Interviewer: The target is a tRNA synthetase RNA-binding protein, with this sequence: MSEPAQKLRIDKWLWHARFFKTRSLAAKVVSAGKLRVNGQPISKPAYMVSALDVLTFPQANDVRVIRVVAMGERRGPAPEAQMLYEDLDPPKPREAAPQVPRFEGKGRPTKKDRRALQQTRTDLLE

The starting minibinder is: QPMTLAQRFIERHDREYMARMASPGFTDADEERMNAEFEIYTDRAYAADDERRARERAARRGGRQQ

Computed backbone of the complex, before any changes:
């Protein structure tokens, strides 16, 4: 039962694991810079992942945290796909609390950086 | 950021892929063929982009000391 370290393109793996319906869709998410492998953002759909890598990426309205378990020989049915990964942060029990950032902390006007980029104060002030 | 060759290819490929998936008779073998083409083109496009960025880094930072 020994096996060599296997790797697979991340866009293909995401498709094998049925997180996205097509390779192209997975590649779009990766190329937009929205996916991290072990905390590091990557942008290449051909990035090679291995077992034990931890992926963080958006899917629909959720952020998924997934550990790669196996590469899979194909995109099989859902039960087969579920065996390729371990869901490290399933969307429920009690996580709701990580960081309820006050949205104001973001839109709150700062007296300095508005000159740099933020020009949306017209909606609030004027 | 301007759309790269790889991003343009990904968009065209996705459109054709979705259209073929909707057609009767699309098989697993057809899908594997399209995926193989996708891999070839994306590998080439991103490799070319990597080479370009490496050349740009070397030209700007490498040893100029100026």
């Amino acid at each position: 039962m020994s096996e060599p370290a296997q790797k697979l393109r991340i866009d293909k793996w995401l498709w094998h694991a049925r997180f996205f319906k097509t390779r192209s869709l997975a590649a779009k998410v990766v190329s937009a810079g929205k996916l991290r492998v072990n905390g590091q953002p990557i942008s290449k759909p051909a990035y090679m992942v291995s077992a034990l890598d931890v992926l963080t990426f958006p899917q629909a309205n959720d952020v998924r945290v997934i550990r790669v378990v196996a590469m899979g020989e194909r995109r099989g049915p859902a039960p087969e796909a579920q065996m390729l990964y371990e869901d490290l942060d399933p969307p429920k029990p009690r996580e709701a609390a990580p960081q309820v950032p006050r949205f104001e902390g973001k839109g709150r006007p700062t007296k300095k950086d508005r000159r740099a980029l933020q020009q949306t104060r017209t909606d609030l002030l004027e | 950021q301007p759309m790269t060759l790889a991003q343009r290819f990904i968009e065209r490929h996705d459109r054709e892929y979705m259209a073929r998936m909707a057609s009767p008779g699309f098989t697993d073998a057809d899908e594997e063929r399209m995926n193989a083409e996708f891999e070839i083109y994306t590998d080439r496009a991103y490799a070319a982009d990597d080479e370009r960025r490496a050349r740009e880094r070397a030209a700007r930072r490498g040893g100029r000391q100026q």

Designer: However plausible they look, all the structures and binding effects here are computed, not measured.

Interviewer: How does the binder mutant Q7V+Y17F+D43L+Y46F do?

Designer: It ranks far lower than the start, with no reliable placement on the target. Originally, binder Q7 grazes target S31, Y17 rests on target T22, D43 forms a salt bridge with target R9, and Y46 lies against target K44 and P45. Every mutation removes a polar group. Losing the bridge is a plausible cause, but their effects can't be separated.

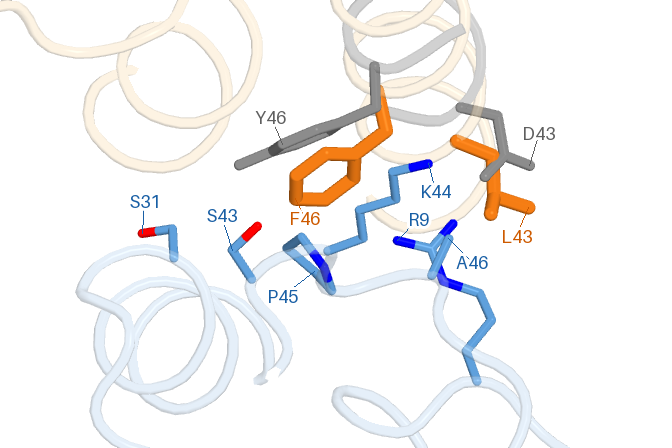
Y46F and D43L overlaid on the earlier pose, with old side chains gray, new ones orange, and target residues, including R9, K44 and P45, blue. Dashes in these pictures mark polar contacts in a single prediction; the description keeps to bonds found in a majority of the models.

Interviewer: What about Y17Q?

Designer: That ranks higher and becomes the best design so far. Glutamine sits against target T22, as tyrosine did, so this contact apparently needs no ring. Elsewhere, binder E39 loses its salt bridge to target K12, and binder T42 its hydrogen bond to target R9. The contacts don't explain the gain.

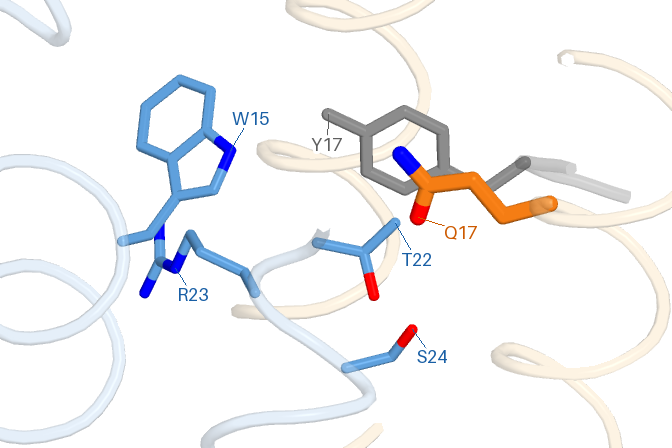
Y17Q beside target W15, T22, R23 and S24.

Interviewer: With Q17 in place, what does E39Y do?

Designer: The mutant ranks far lower. Binder E39 lies against target R9 and R23 and pairs with their positive charges. With tyrosine, no dependable complex emerges, probably because a neutral ring can't replace those salt bridges.

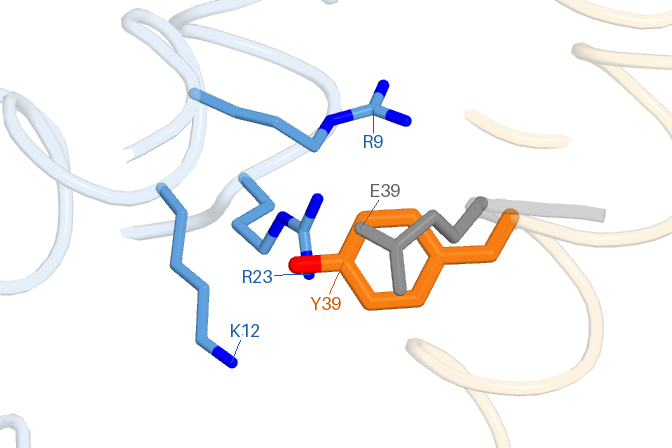
E39Y overlaid on the earlier pose, near target R9, K12 and R23.

Interviewer: And N35Q?

Designer: Far lower too. Binder N35 nestles against target R23, whereas the mutant's position is uncertain. Glutamine keeps the amide and adds just one carbon, which suggests that reach matters at this spot.

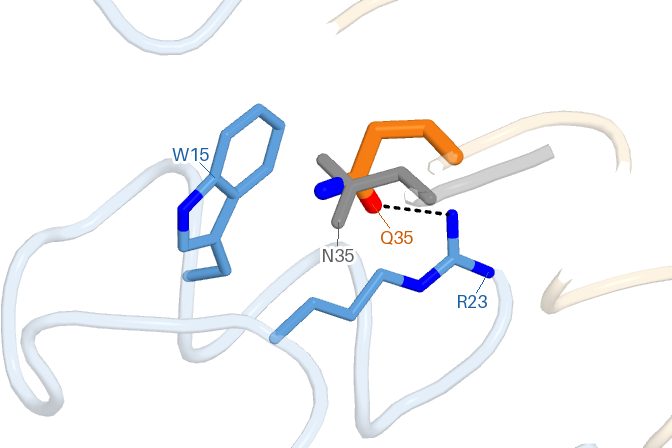
N35Q with target W15 and R23.

Interviewer: How does I10F+H13N+D14N+E39L compare?

Designer: It ranks much lower, without a convincing docked arrangement. Beforehand, binder I10 contacts target A27 and K28, and H13 skims target S24. Binder D14 hydrogen-bonds to target T22 and S24, touches L25 and pairs with K28, while binder E39 bridges to the target arginines. Neutralizing both acids against a positive surface may be costly, though no single mutation can be blamed.

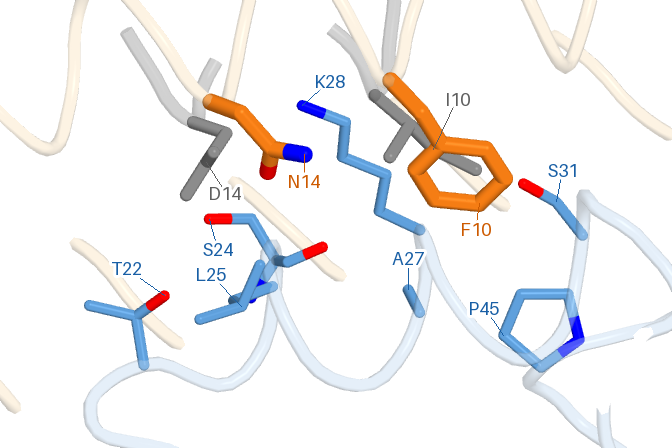
I10F and D14N overlaid on the earlier pose, near target T22, S24, A27 and K28.

Interviewer: What happens with E39W?

Designer: It falls far down the ranking and can't be placed with confidence. Tryptophan can stack on arginine, but it lacks the charge glutamate offers target R9 and R23, and its bulk may be hard to fit.

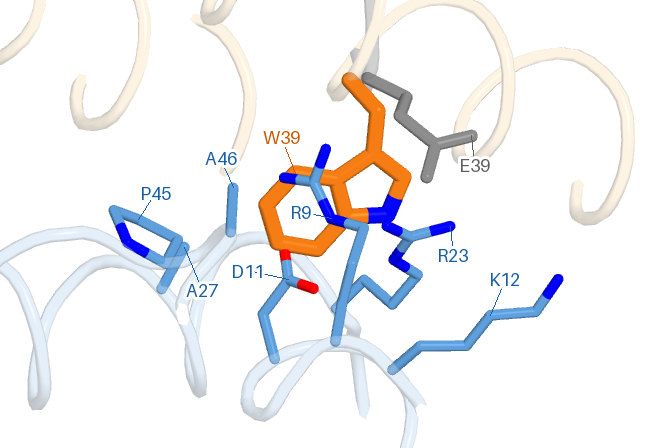
E39W overlaid on the earlier pose, near target R9, K12 and R23.

Interviewer: And H13S+E31L+F38E+Y46F?

Designer: This combination ranks far lower, leaving the binding arrangement unresolved. In the best design so far, binder H13 brushes target S24, E31 leans on target W15, and F38 covers target S24 and A27. Binder Y46 lies along target K44 and P45 and hydrogen-bonds to the backbone of S43. Putting a charge against alanine or deleting the tyrosine hydroxyl could hurt, but neither is isolated here.

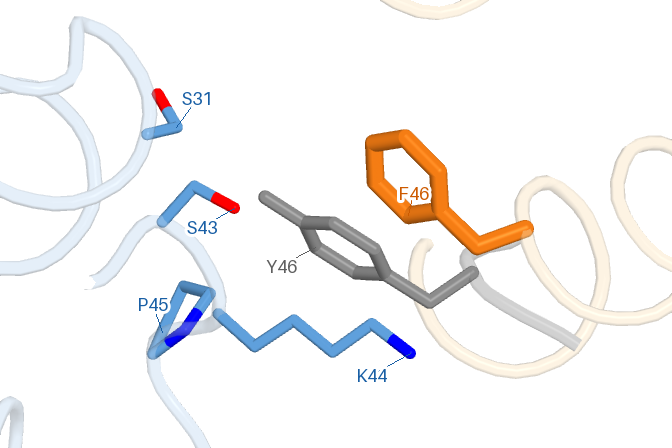
Y46F overlaid on the earlier pose, near target S43, K44 and P45.

Interviewer: What does D50S do?

Designer: It ranks lower. Binder D50 forms a salt bridge with target K44, while serine makes no lasting contact with the target. That charge pair on the second helix appears useful, and aspartate stays.

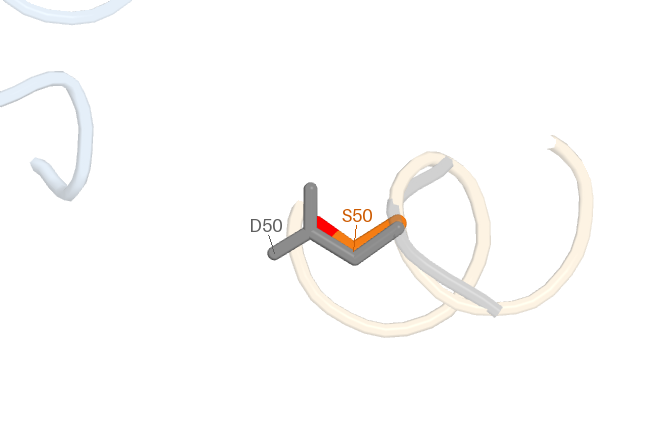
D50S, with the old binder overlaid on the new pose and no target residue close enough to draw.

Interviewer: How about T42S?

Designer: This mutant ranks higher and is now the best design so far. Binder T42 only brushes target P45, and serine just as lightly touches target R9. Dropping the methyl group might let the helix settle more comfortably, but such faint contacts don't establish a reason.

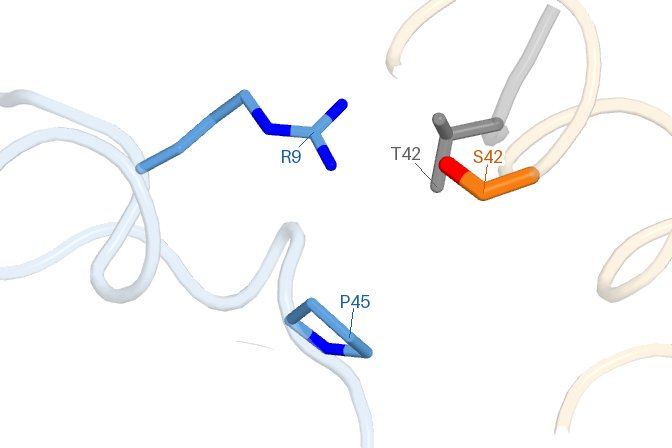
T42S with target R9 and P45.

Interviewer: Building on Y17Q+T42S, what comes of E11D?

Designer: The ranking is about level, so the mutation isn't kept. Either acid at binder position 11 makes the salt bridge to target K28. The flexible lysine can presumably accommodate the shorter side chain.

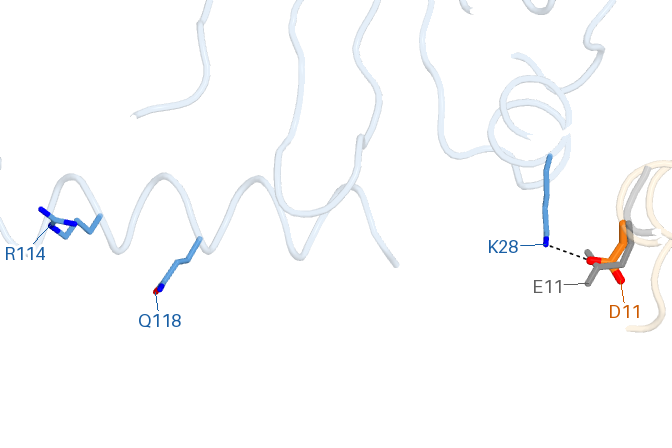
E11D with target K28, R114 and Q118.

Interviewer: And E31L?

Designer: It ranks far lower. Binder E31 rests against target W15, but leucine hardly reaches it. A hydrophobic residue isn't automatically a better partner for tryptophan; glutamate's length or polarity may suit this spot better.

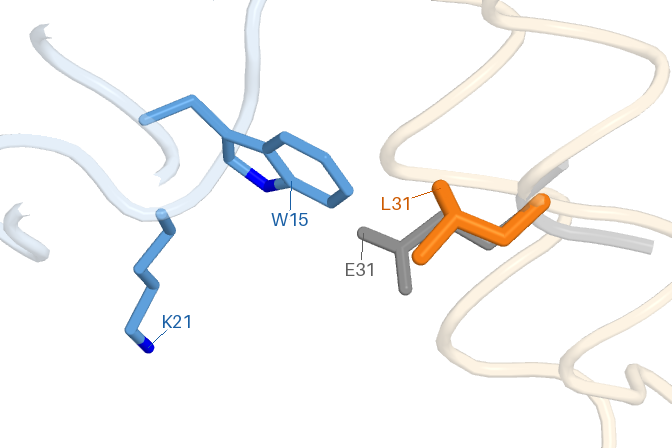
E31L with target W15 and K21.

Interviewer: Where does D14Q land?

Designer: Much lower, with no trustworthy model of the complex. Binder D14 sits against target S24, hydrogen-bonds to it and forms a salt bridge with target K28. Glutamine is longer and neutral, so it can't keep the bridge and may also misplace the hydrogen bond.

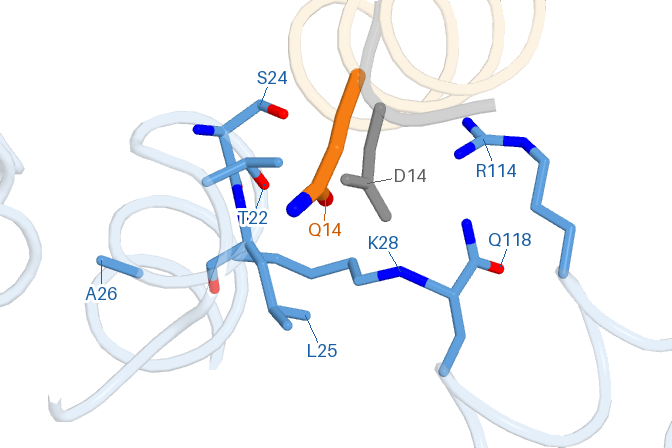
D14Q overlaid on the earlier pose, near target T22, S24, L25 and K28.

Interviewer: What about E39D?

Designer: That ranks far lower despite keeping the charge. Glutamate lies against target R9 and R23, bridging to R23. Aspartate bridges to both, but no longer lies along R23 and comes near the target's negatively charged D11. Binder H13 and S42 gain hydrogen bonds to target S24 and R9 respectively, while binder D14 loses its bond to S24 and binder N35 its contact with R23. Repulsion and poorer packing may outweigh the gains.

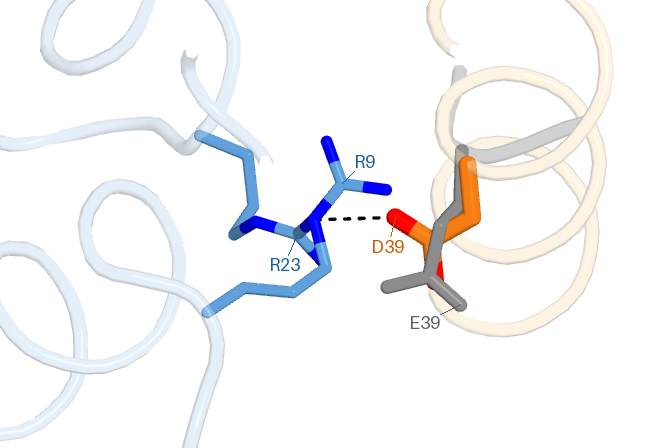
E39D with target R9 and R23.

Interviewer: How does E11D+H13F+D14H+A48I fare?

Designer: It ranks higher, and all four mutations join the best design so far. Binder D11 keeps the bridge to target K28, and F13 grazes target S24 as histidine did. Binder H14 gives up aspartate's bridge to K28, but still touches and hydrogen-bonds to target S24 and adds contact with L25. Binder position 48 has no persistent target contact either way. Charge at 14 is evidently dispensable in this setting, though the gain can't be assigned to one mutation.

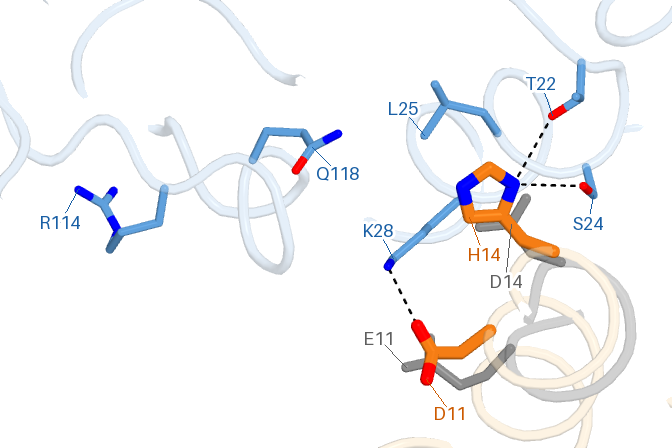
D14H and E11D with target residues including S24, L25 and K28.

Interviewer: From that design, what does E39I do?

Designer: The ranking drops a long way. Isoleucine still touches target R23, but loses glutamate's salt bridge to it and the contact with target R9. Hydrophobic contact alone seems a poor substitute here.

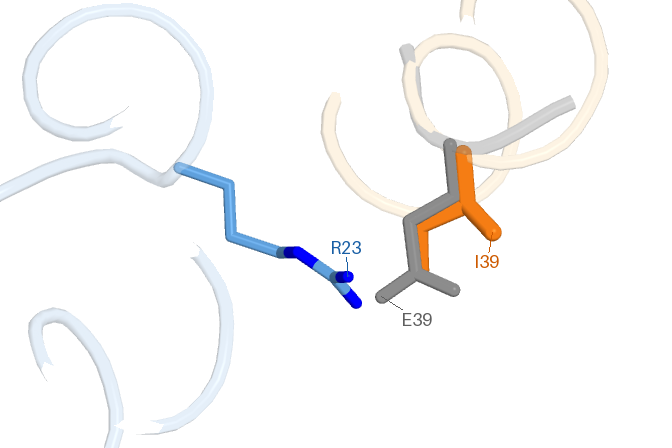
E39I near target R23, with the old binder overlaid on the new pose.

Interviewer: And Q17K?

Designer: Far lower, and the binder has no well-defined placement. Its Q17 rests on target T22 and, in this design, hydrogen-bonds to target S24. Lysine replaces the amide with a positive charge, probably unwelcome near target K21 and R23.

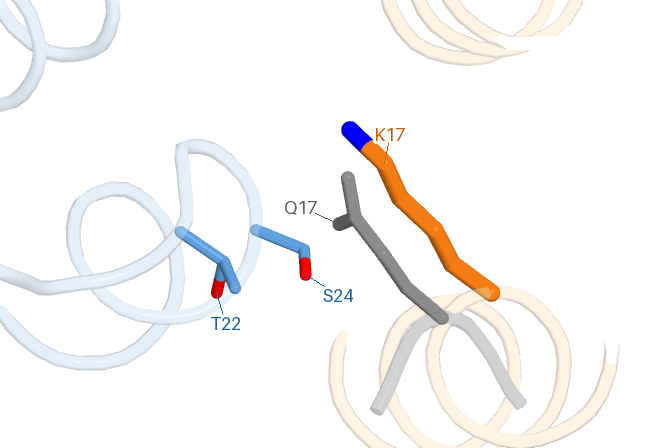
Q17K with target T22 and S24.

Interviewer: What is the result for I10W?

Designer: It ranks much lower. Binder I10 fits against target A27 and K28, whose methyl group and hydrocarbon stem suit a modest hydrophobic side chain. Tryptophan yields no reliable complex, perhaps because it is too large.

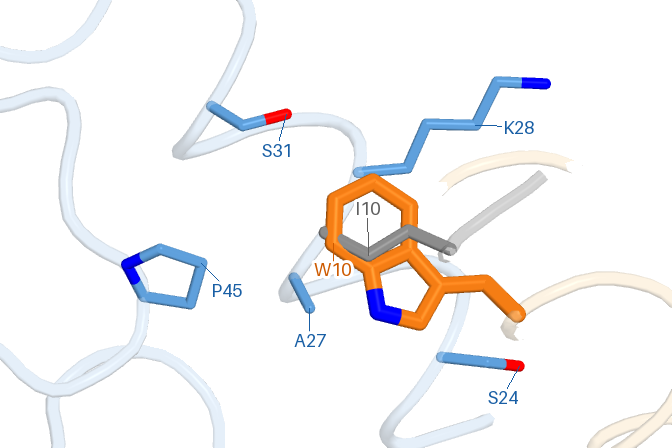
I10W with target residues including A27, K28 and S31.

Interviewer: How does E39D behave in this background?

Designer: Again it ranks far lower. Aspartate forms salt bridges with target R9 and R23, but loses glutamate's close packing against them, and the binder shifts. The shorter acid may reach the arginines only at the expense of the overall fit.

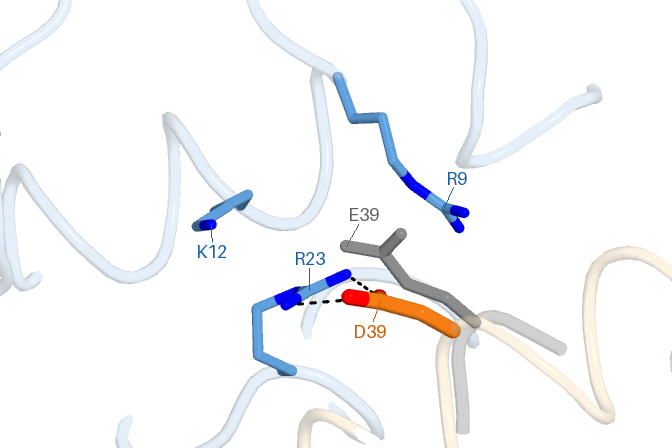
E39D with target R9, K12 and R23.

Interviewer: What about F13S?

Designer: That mutant ranks far lower. Both side chains only skim target S24, so the local contacts don't explain it. Elsewhere, binder R53 now approaches target K44, bringing like charges together. Serine may also support the helix less well, but that is conjecture.

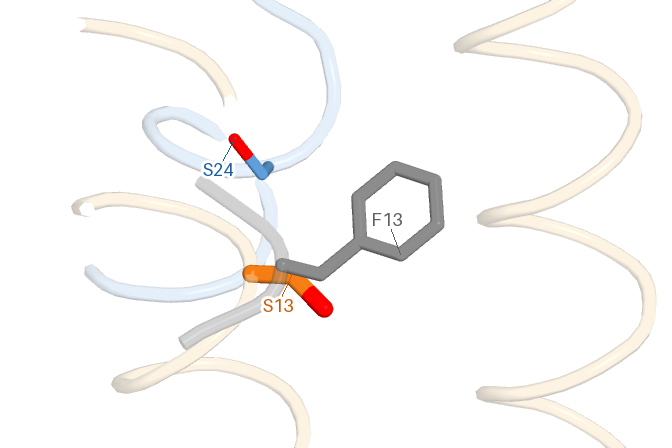
F13S beside target S24.

Interviewer: Which design comes out best overall?

Designer: The one carrying E11D+H13F+D14H+Y17Q+T42S+A48I. It ranks far higher than the start, and its interface is predicted with confidence. Its sequence is: QPMTLAQRFIDRFHREQMARMASPGFTDADEERMNAEFEIYSDRAYAIDDERRARERAARRGGRQQ

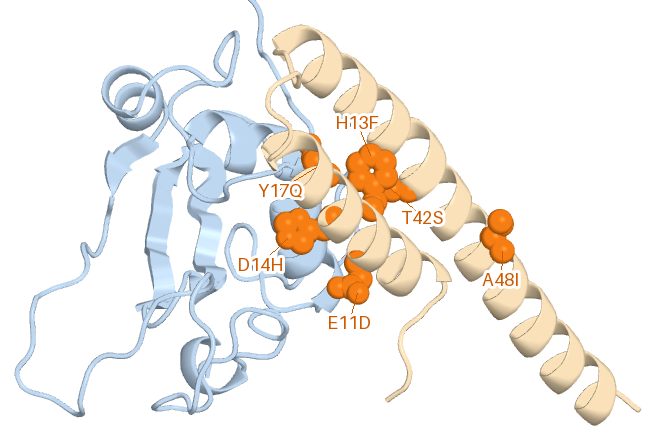
The whole final complex, with the target pale blue, the binder pale orange and side chains that differ from the start as orange spheres.

Interviewer: So what does this target want from a binder?

Designer: The predictions favor two helices that present acids to the target's basic residues: binder D11 to K28, E39 to R23, D43 to R9 and D50 to K44. Position 11 accepts either acid. Position 39 appears to need glutamate's length as well as its charge, since aspartate, isoleucine, tyrosine and tryptophan all rank far lower.

Along the target stretch from T22 to L25, they favor side chains that both fit closely and hydrogen-bond, such as binder H14 and Q17. Around these, binder I10 and F38 cover target A27, N35 meets target R23, E31 lies on target W15, and Y46 rests on target K44 and P45 while bonding to the S43 backbone. Binder F38, D43 and Y46 are never mutated alone, so their individual importance is less certain. Serine is preferred to threonine at binder position 42, and phenylalanine to serine at 13, although both positions hardly touch the target.

The binder changes to avoid, by these predictions, are removing the acids at 31, 39 or 50, putting a large ring at 10 or a positive charge at 17, and using glutamine at 14 or 35.